Interviewer: The target is a bacterial protein, annotated as flavin reductase like domain-containing, and here are the two chains.
Target: MARFPAGVTIVTTRSAGGTLHGFTASSFSALSLDPPLVLVCLDQGADCFPAFTAAERFVVNIATPAHAKLAMRFATKGEDKFAHGSFESDEGGHPILPDAAAVIRCELEQAIPGGDHVILIGRVHDARVGSGKPVMWYRGDFLHLGQSVT
Starting binder: GRYLSLIEFAEFQMAIYRLIFSAFRTNSSLRRRLSERDLERLEFLYNAQSGNLTEALRAARDGDDAGFEKRLREIVAAIEEAAAIFERAAQQ

Predicted complex (target, then binder):
């Protein structure tokens, strides 16, 4: 069902009024290497749609398996997405997931209508590898060798 | 099945590190965080992975478990080394 660790990101921003917004994206793409551009798609019906299309910056937080519940929260309408202090703030007040596998900080380059979605193109201005390890997850095979304890 | 899911995960992780590497290479303030040796090592690690991915896919298709595991371990090791380089760079 869910190949959650692969291809899942939590995308975050801050509106001009200081409100935090975010959504879970499985549409992330490394669009361009030169210049370094990312692409994510956002449903035009999402509550955060106006905030992201008006944003100057956004953050792509690459999720780990430990973030499965958080990613589901950010995929669900009506959830209190930023409750319980999972995020830190960058210098501009943008939410950053400190234990993400990677954090990619973007300036909004373009927001392109694409049917019932908008294509957000971000130009990368900073990036870091988080404290989480960039490891591939094996469902059960290596954990069955006495590695079942978390 | 399982091999294809692991290849997809490896490709996603490699795409992330490609993007991060490009951001460091093309942004002067980020570029200064990497030594010339780090740059050369990252370039080598990146360039070696197309062969590893191609062979892992062949092995998966052919049911060659040993070949798949060998190439997957090489890909994982390359990802871990690249991550360590970027992690050190973030501390500067």
């Amino acid at each position: 069902m869910a190949r959650f660790p692969a291809g899942v990101t939590i995308v975050t921003t801050r509106s001009a009024g200081g409100t935090l917004h975010g959504f879970t994206a499985s549409s992330f793409s490394a669009l361009s290497l030169d210049p370094p551009l990312v692409l994510v798609c956002l449903d035009q019906g999402a509550d955060c749609f106006p905030a992201f299309t008006a944003a100057e910056r956004f953050v792509v937080n690459i999720a780990t398996p430990a973030h499965a519940k958080l990613a589901m929260r950010f995929a669900t309408k009506g959830e209190d997405k930023f409750a319980h202090g999972s995020f830190e703030s960058d210098e501009g007040g943008h939410p950053i997931l400190p234990d993400a596998a990677a954090v990619i900080r973007c300036e909004l380059e373009q927001a392109i209508p694409g049917g019932d979605h908008v294509i957000l193109i971000g130009r990368v201005h900073d990036a870091r590898v988080g404290s989480g390890k960039p490891v591939m997850w094996y469902r059960g095979d290596f954990l069955h060798l006495g590695q079942s304890v978390t | 099945g399982r091999y294809l899911s692991l290849i997809e995960f490896a490709e996603f992780q490699m795409a992330i590190y490609r993007l991060i590497f490009s951001a460091f290479r093309t942004n002067s303030s980020l570029r200064r965080r990497l030594s010339e040796r780090d740059l050369e090592r990252l370039e080598f690690l990146y360039n070696a992975q197309s062969g590893n991915l191609t062979e892992a896919l062949r092995a998966a298709r052919d049911g060659d478990d040993a070949g798949f595991e060998k190439r997957l371990r090489e890909i994982v090791a390359a990802i871990e080394e690249a991550a360590a380089i970027f992690e050190r760079a973030a501390q500067q």

Designer: Every structure here is modelled, and every verdict on binding is a computed prediction, not a measurement.

Interviewer: Round one is A83L. Binder residue Ala83 is on the fourth helix and only grazes the target's Val129. Gain, loss, or neutral for predicted binding?

Designer: Loss, a plain one by prediction. Leu83 does rest more fully against Val129, but the binder's Tyr17 gives up that same residue and Ala23 gives up the target's Val124. Perhaps the larger side chain crowds its neighbours. The starting design stays the baseline.

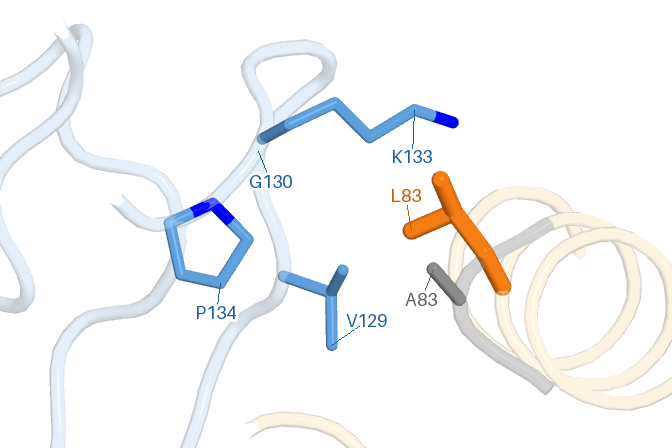
A83L beside the target's Val129, Gly130, Lys133 and Pro134, with the old side chain gray, the new one orange and the target's residues blue. In every panel, a dashed line is a polar contact in that particular model; the discussion ignores those that don't recur across predictions.

Interviewer: Next, A10L/S22N/F24Q, all on the first helix. Ala10 has no lasting contact. Ser22 hydrogen-bonds to the backbone of the target's Leu33 and packs against that residue, while Phe24 brushes Ala127. True or false: this edit would favor predicted binding over the baseline?

Designer: False; it is predicted to disfavor binding, by a wide margin. The model finds no placement reliable enough to read contacts from. Swapping aromatic Phe24 for polar Gln may hurt, but the three edits can't be separated. The baseline is unchanged.

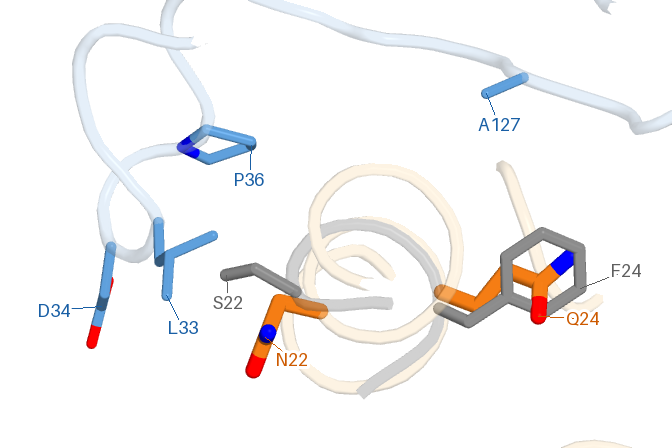
S22N and F24Q near the target's Leu33, Asp34, Pro36 and Ala127.

Interviewer: Then L19M/S22A/L30A. Leu19 packs against the target's Ala30, Pro36 and Val124. Ser22 has its bond and packing at Leu33, and Leu30, on the second helix, lies against Asp126. Good or bad for predicted binding?

Designer: Bad, and plainly so in the prediction. Again there is no dependable pose, so the new contacts are unknown. Ala22 has no hydroxyl to hydrogen-bond with, which may contribute, though the blame could lie with any of the three. The baseline holds.

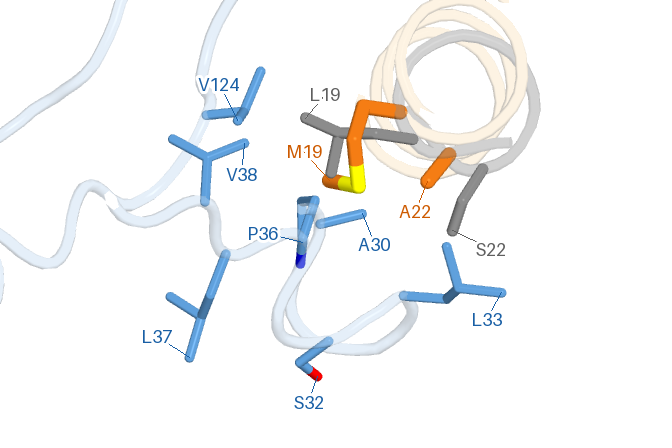
L19M and S22A around the target's Ala30, Ser32, Leu33, Pro36, Leu37, Val38 and Val124.

Interviewer: Now F9M on the first helix. Phe9 packs against the target's Val135 and Met136. Would the edit likely compromise the binder's predicted hold?

Designer: Unlikely; the hold is predicted to tighten, a plain improvement. Met9 keeps both contacts and adds the target's Pro134 and Leu145. A likely reason is that methionine's flexible, unbranched chain can follow this nonpolar surface better than a rigid ring. The design with Met9 becomes the baseline.

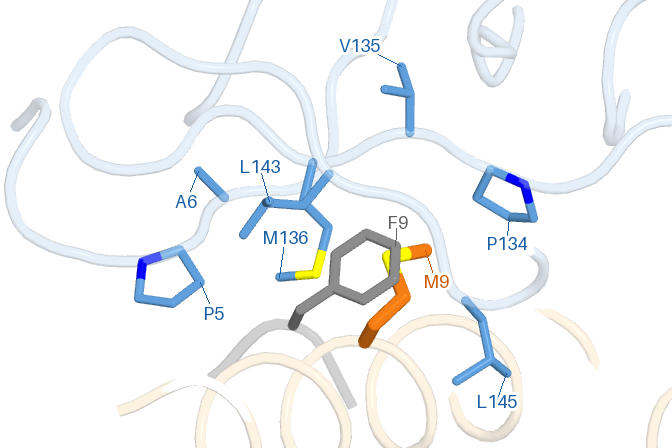
F9M among the target's Pro5, Ala6, Pro134, Val135, Met136, Leu143 and Leu145.

Interviewer: On that baseline, L30Q. Leu30 packs against the target's Asp126. Gain, loss, or neutral?

Designer: A plain loss, as predicted. Yet Gln30 hydrogen-bonds to Asp126 and to the backbone of Ala127. Elsewhere Asn27 gains a bond to the backbone of the target's His125, Ile20 gains Val129, and Phe12 trades Ile62 for Met136. The contacts don't explain the drop; they only show that extra hydrogen bonds needn't bring a better prediction. The Met9 design remains the baseline.

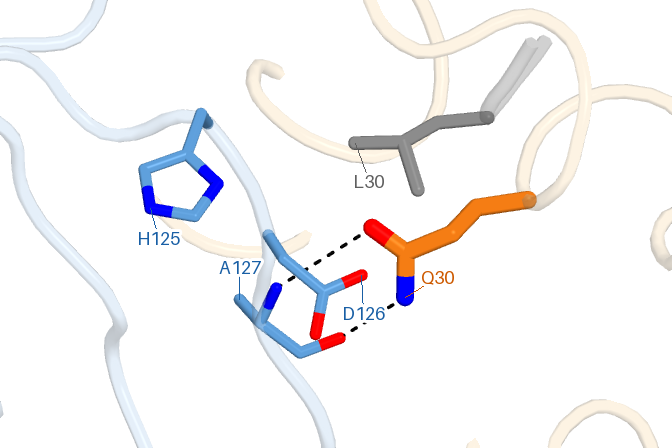
L30Q facing the target's His125, Asp126 and Ala127.

Interviewer: E8Q/Y17I/A23H, all on the first helix. Glu8 touches the target's Pro5, Tyr17 packs against Val129, and Ala23 sits against Pro36 and Val124. True or false: it would favor predicted binding?

Designer: False; the prediction is far worse. No trustworthy pose comes back. Histidine is a bulky, polar replacement for alanine beside Pro36 and Val124, so it is a suspect, but nothing isolates it from the other two. The baseline stands.

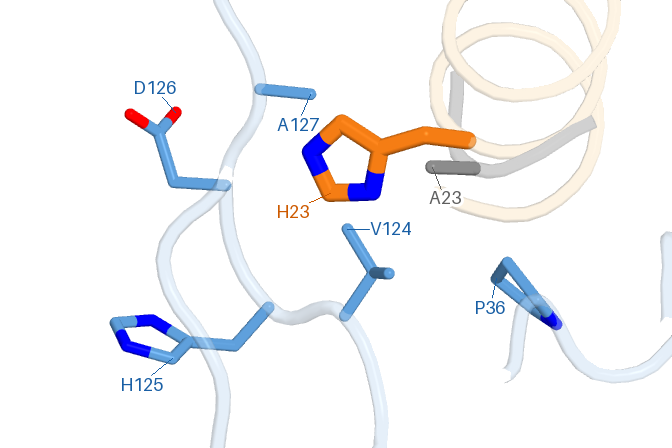
A23H near the target's Pro36, Val124, His125, Asp126 and Ala127.

Interviewer: A83L returns, this time on the Met9 baseline. Ala83 still just grazes Val129. Good or bad for predicted binding?

Designer: Bad, again by a plain margin in the prediction. Leu83 packs more fully on Val129, and no other contact changes. The contacts alone don't say why that costs anything, but the larger side chain has now scored as a loss in two backgrounds. The baseline is kept.

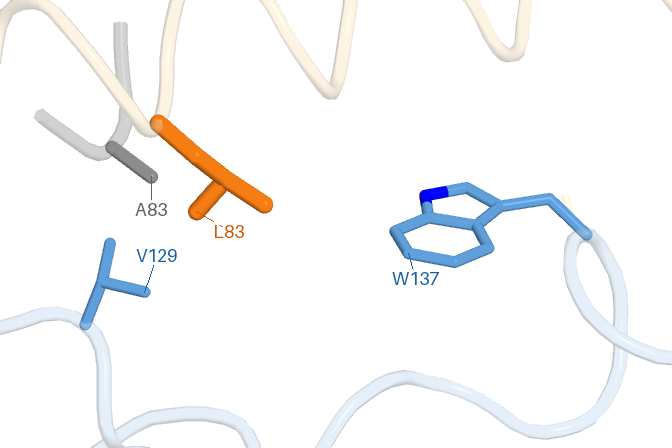
A83L on the Met9 design, with the target's Val129 and Trp137.

Interviewer: F24I. Phe24 lightly touches the target's Ala127. Would this edit likely compromise the predicted hold?

Designer: Yes, it likely would; the prediction is plainly worse. Ile24 has no steady contact with the target. Ile20 picks up Val129, while Leu30 lets go of Asp126. The smaller side chain probably lacks the phenyl ring's reach. The baseline doesn't move.

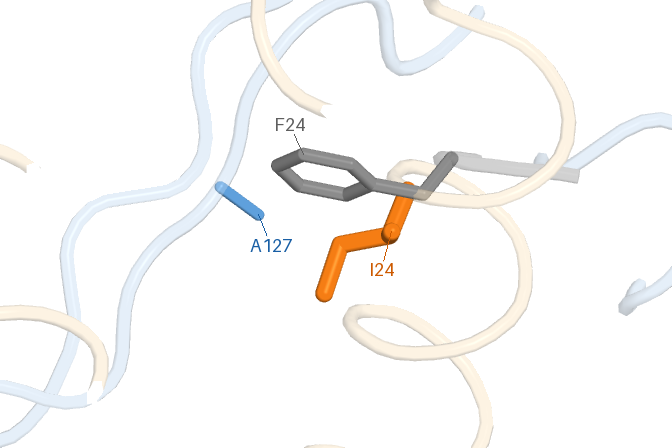
F24I beside the target's Ala127.

Interviewer: F12H/A23L/V76P. Phe12 packs against the target's Gly7, Phe28, Ile62 and Pro134. Ala23 is against Pro36 and Val124, and Val76, on the fourth helix, covers Leu145 and Val149. Gain, loss, or neutral?

Designer: Loss, and a large one by prediction, with no pose worth reading. Proline tends to disrupt a helix, so V76P is a plausible culprit, but the edits arrive together and can't be ranked. The baseline survives.

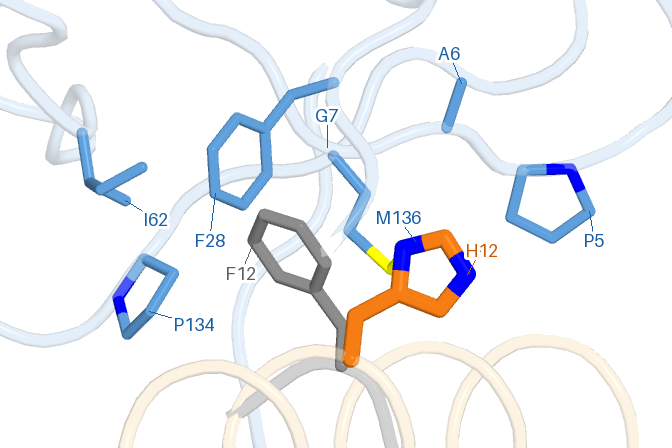
F12H around the target's Pro5, Ala6, Gly7, Phe28, Ile62, Pro134 and Met136.

Interviewer: L19W, by itself. Leu19 packs against the target's Ala30, Pro36, Val38 and Val124. True or false: it would favor predicted binding?

Designer: False; it is predicted to disfavor binding strongly. The model can't settle on a pose. Tryptophan is much larger than leucine, and probably too big for this spot. Here a single edit carries the whole effect. The baseline is still the Met9 design.

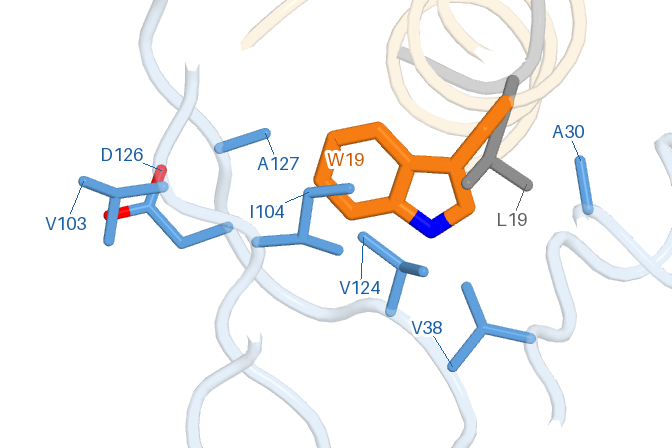
L19W laid onto the earlier design's pose, near the target's Ala30, Val38, Val103, Ile104, Val124, Asp126 and Ala127.

Interviewer: A23V/E87L/A90Q. Ala23 touches the target's Pro36 and Val124. On the fourth helix, Glu87 skims Val129, Gly130 and Ser131, and Ala90 has no steady contact. Good or bad for predicted binding?

Designer: Good, by a wide margin in the prediction. Val23 keeps its contacts and adds Asp126 and Ala127. Leu87 packs on Val129 and Gly130. Gln90 packs on Arg128 and Val129 and hydrogen-bonds to Val129's backbone. Ser5 and Met9 also reach the target's Pro5, and Glu8 reaches Phe4, though Phe12 loses Ile62, Leu19 loses Val124 and Leu30 loses Asp126. Added nonpolar surface probably helps, but the credit is shared. This becomes the baseline.

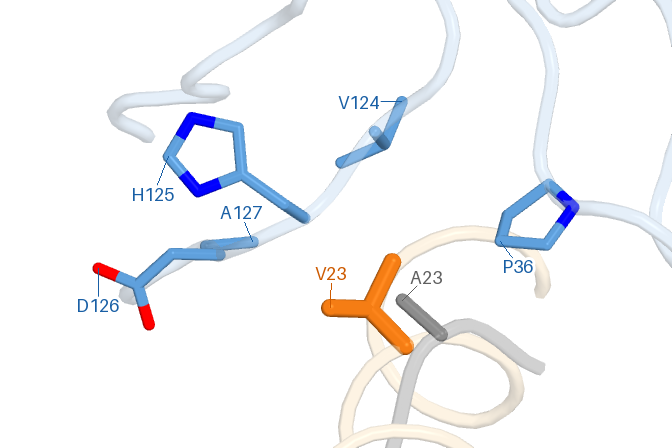
A23V near the target's Pro36, Val124, His125, Asp126 and Ala127.

Interviewer: On the new baseline, G51E. Gly51, on the third helix, has no steady target contact. Would the edit likely compromise the predicted hold?

Designer: Unlikely; the predicted hold stays about the same. Glu51 doesn't make steady contact either, which probably explains the flat result. The baseline is unchanged.

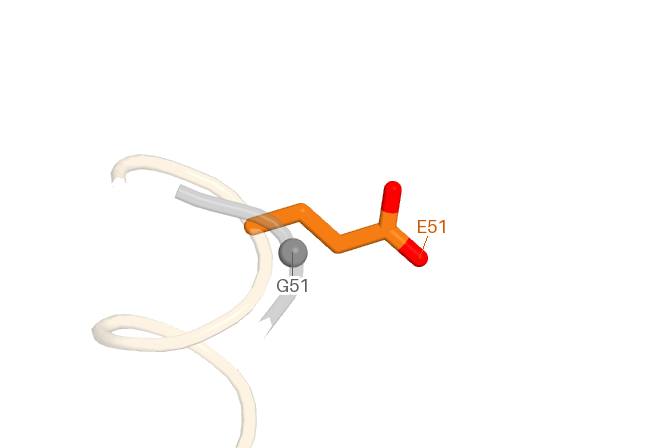
G51E, with no target residue close enough to be drawn.

Interviewer: I20Y/S22F/L30H. Ile20 packs against the target's Ala127 and Val129, Ser22 bonds to Leu33's backbone and packs there, and Leu30 skims Asp126 and Ala127. Gain, loss, or neutral?

Designer: Loss, a large one in the prediction. Tyr20 adds Arg128, and His30 hydrogen-bonds to Asp126. Phe22 still packs on Leu33 but loses the hydrogen bond. The binder shifts on the target, and Met9, Leu19 and Leu72 lose Pro5, Ala30 and Val149 respectively. The added bulk at 20 and 22 may force that shift, though no edit is isolated. The baseline stays.

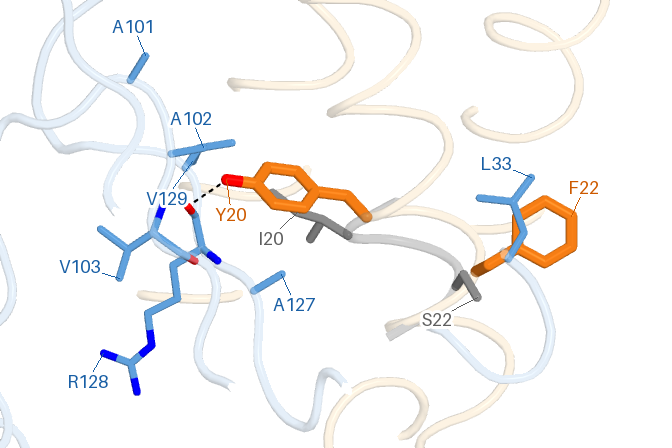
I20Y and S22F near the target's Leu33, Ala101, Ala102, Val103, Ala127, Arg128 and Val129.

Interviewer: L19I/I75A/Q92N. Leu19 packs against the target's Ala30, Pro36, Val38 and Ile104. Ile75, on the fourth helix, and Gln92, in the tail, have no steady contact. True or false: it would favor predicted binding?

Designer: False; binding is predicted to be about the same. Ile19 holds Ala30 and Val38 and swaps Pro36 and Ile104 for Leu33, while the other two positions remain free of the target. Isoleucine is nonpolar and close to leucine in size, which probably explains the tolerance. The baseline is retained.

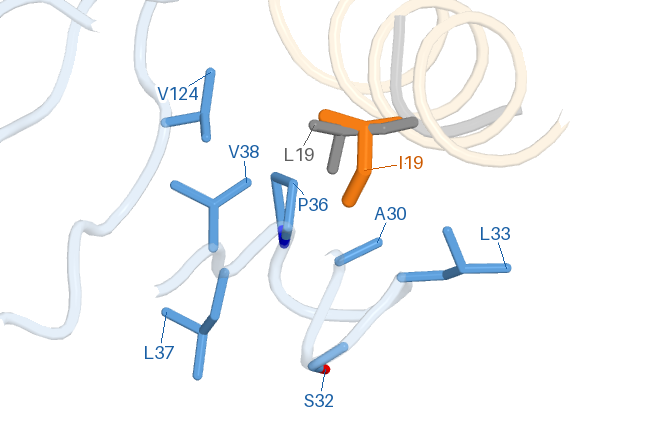
L19I among the target's Ala30, Ser32, Leu33, Pro36, Leu37, Val38 and Val124.

Interviewer: E80D, on the fourth helix. Glu80 just reaches the target's Lys133. Good or bad for predicted binding?

Designer: Neither; the prediction barely moves. Asp80 forms a salt bridge with Lys133, but glutamate already put a negative charge nearby, so perhaps little is new. The baseline stays as it was.

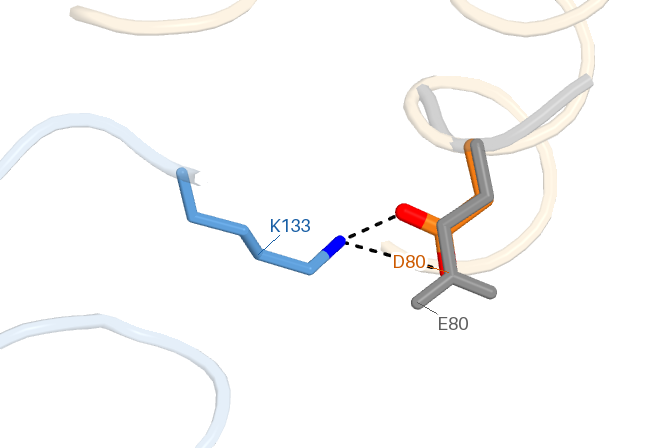
E80D facing the target's Lys133.

Interviewer: So which design finishes on top?

Designer: The one from the A23V/E87L/A90Q round, which also carries F9M. It is predicted to be far better than the start, with a confidently modelled interface.
Best design: GRYLSLIEMAEFQMAIYRLIFSVFRTNSSLRRRLSERDLERLEFLYNAQSGNLTEALRAARDGDDAGFEKRLREIVAAIEEAAAIFLRAQQQ

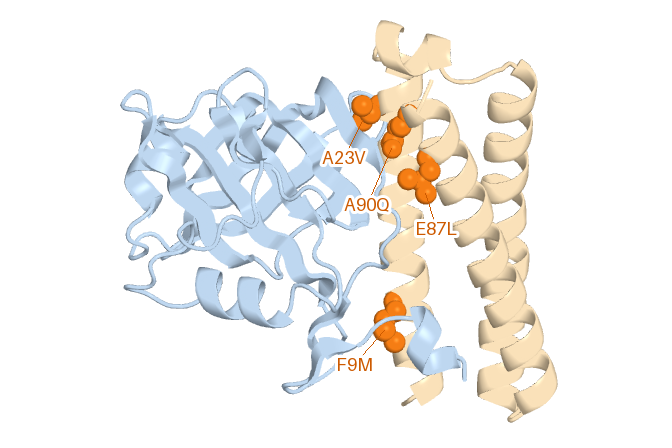
The whole final complex, target pale blue and binder pale orange, with the side chains that differ from the start as orange spheres.

Interviewer: What does this target want from a binder?

Designer: The predictions favor a mostly nonpolar first helix. Phe12 and Ile16 cover the target's Phe28, and Leu19 fits near Ala30 and Val38, where isoleucine looks tolerable and tryptophan does not. Ile20 packs on Ala127 and Val129. At 9, methionine is favored over phenylalanine. At 23, valine does well, though only as part of a group, and histidine and leucine appear only in groups that fail.

Keep Ser22 for its bond to Leu33's backbone: asparagine, alanine and phenylalanine all sit in losing groups, so that advice is reasonable but unproven. Phe24 is favored over isoleucine, and Leu30 over glutamine, despite the latter's hydrogen bonds.

On the fourth helix, Leu87 and Gln90 work along Arg128 to Gly130, with their shares of the gain unresolved, while position 83 prefers small alanine to leucine. Avoid oversized side chains at 19, be wary of proline at 76, and don't count on an added polar contact to improve the prediction.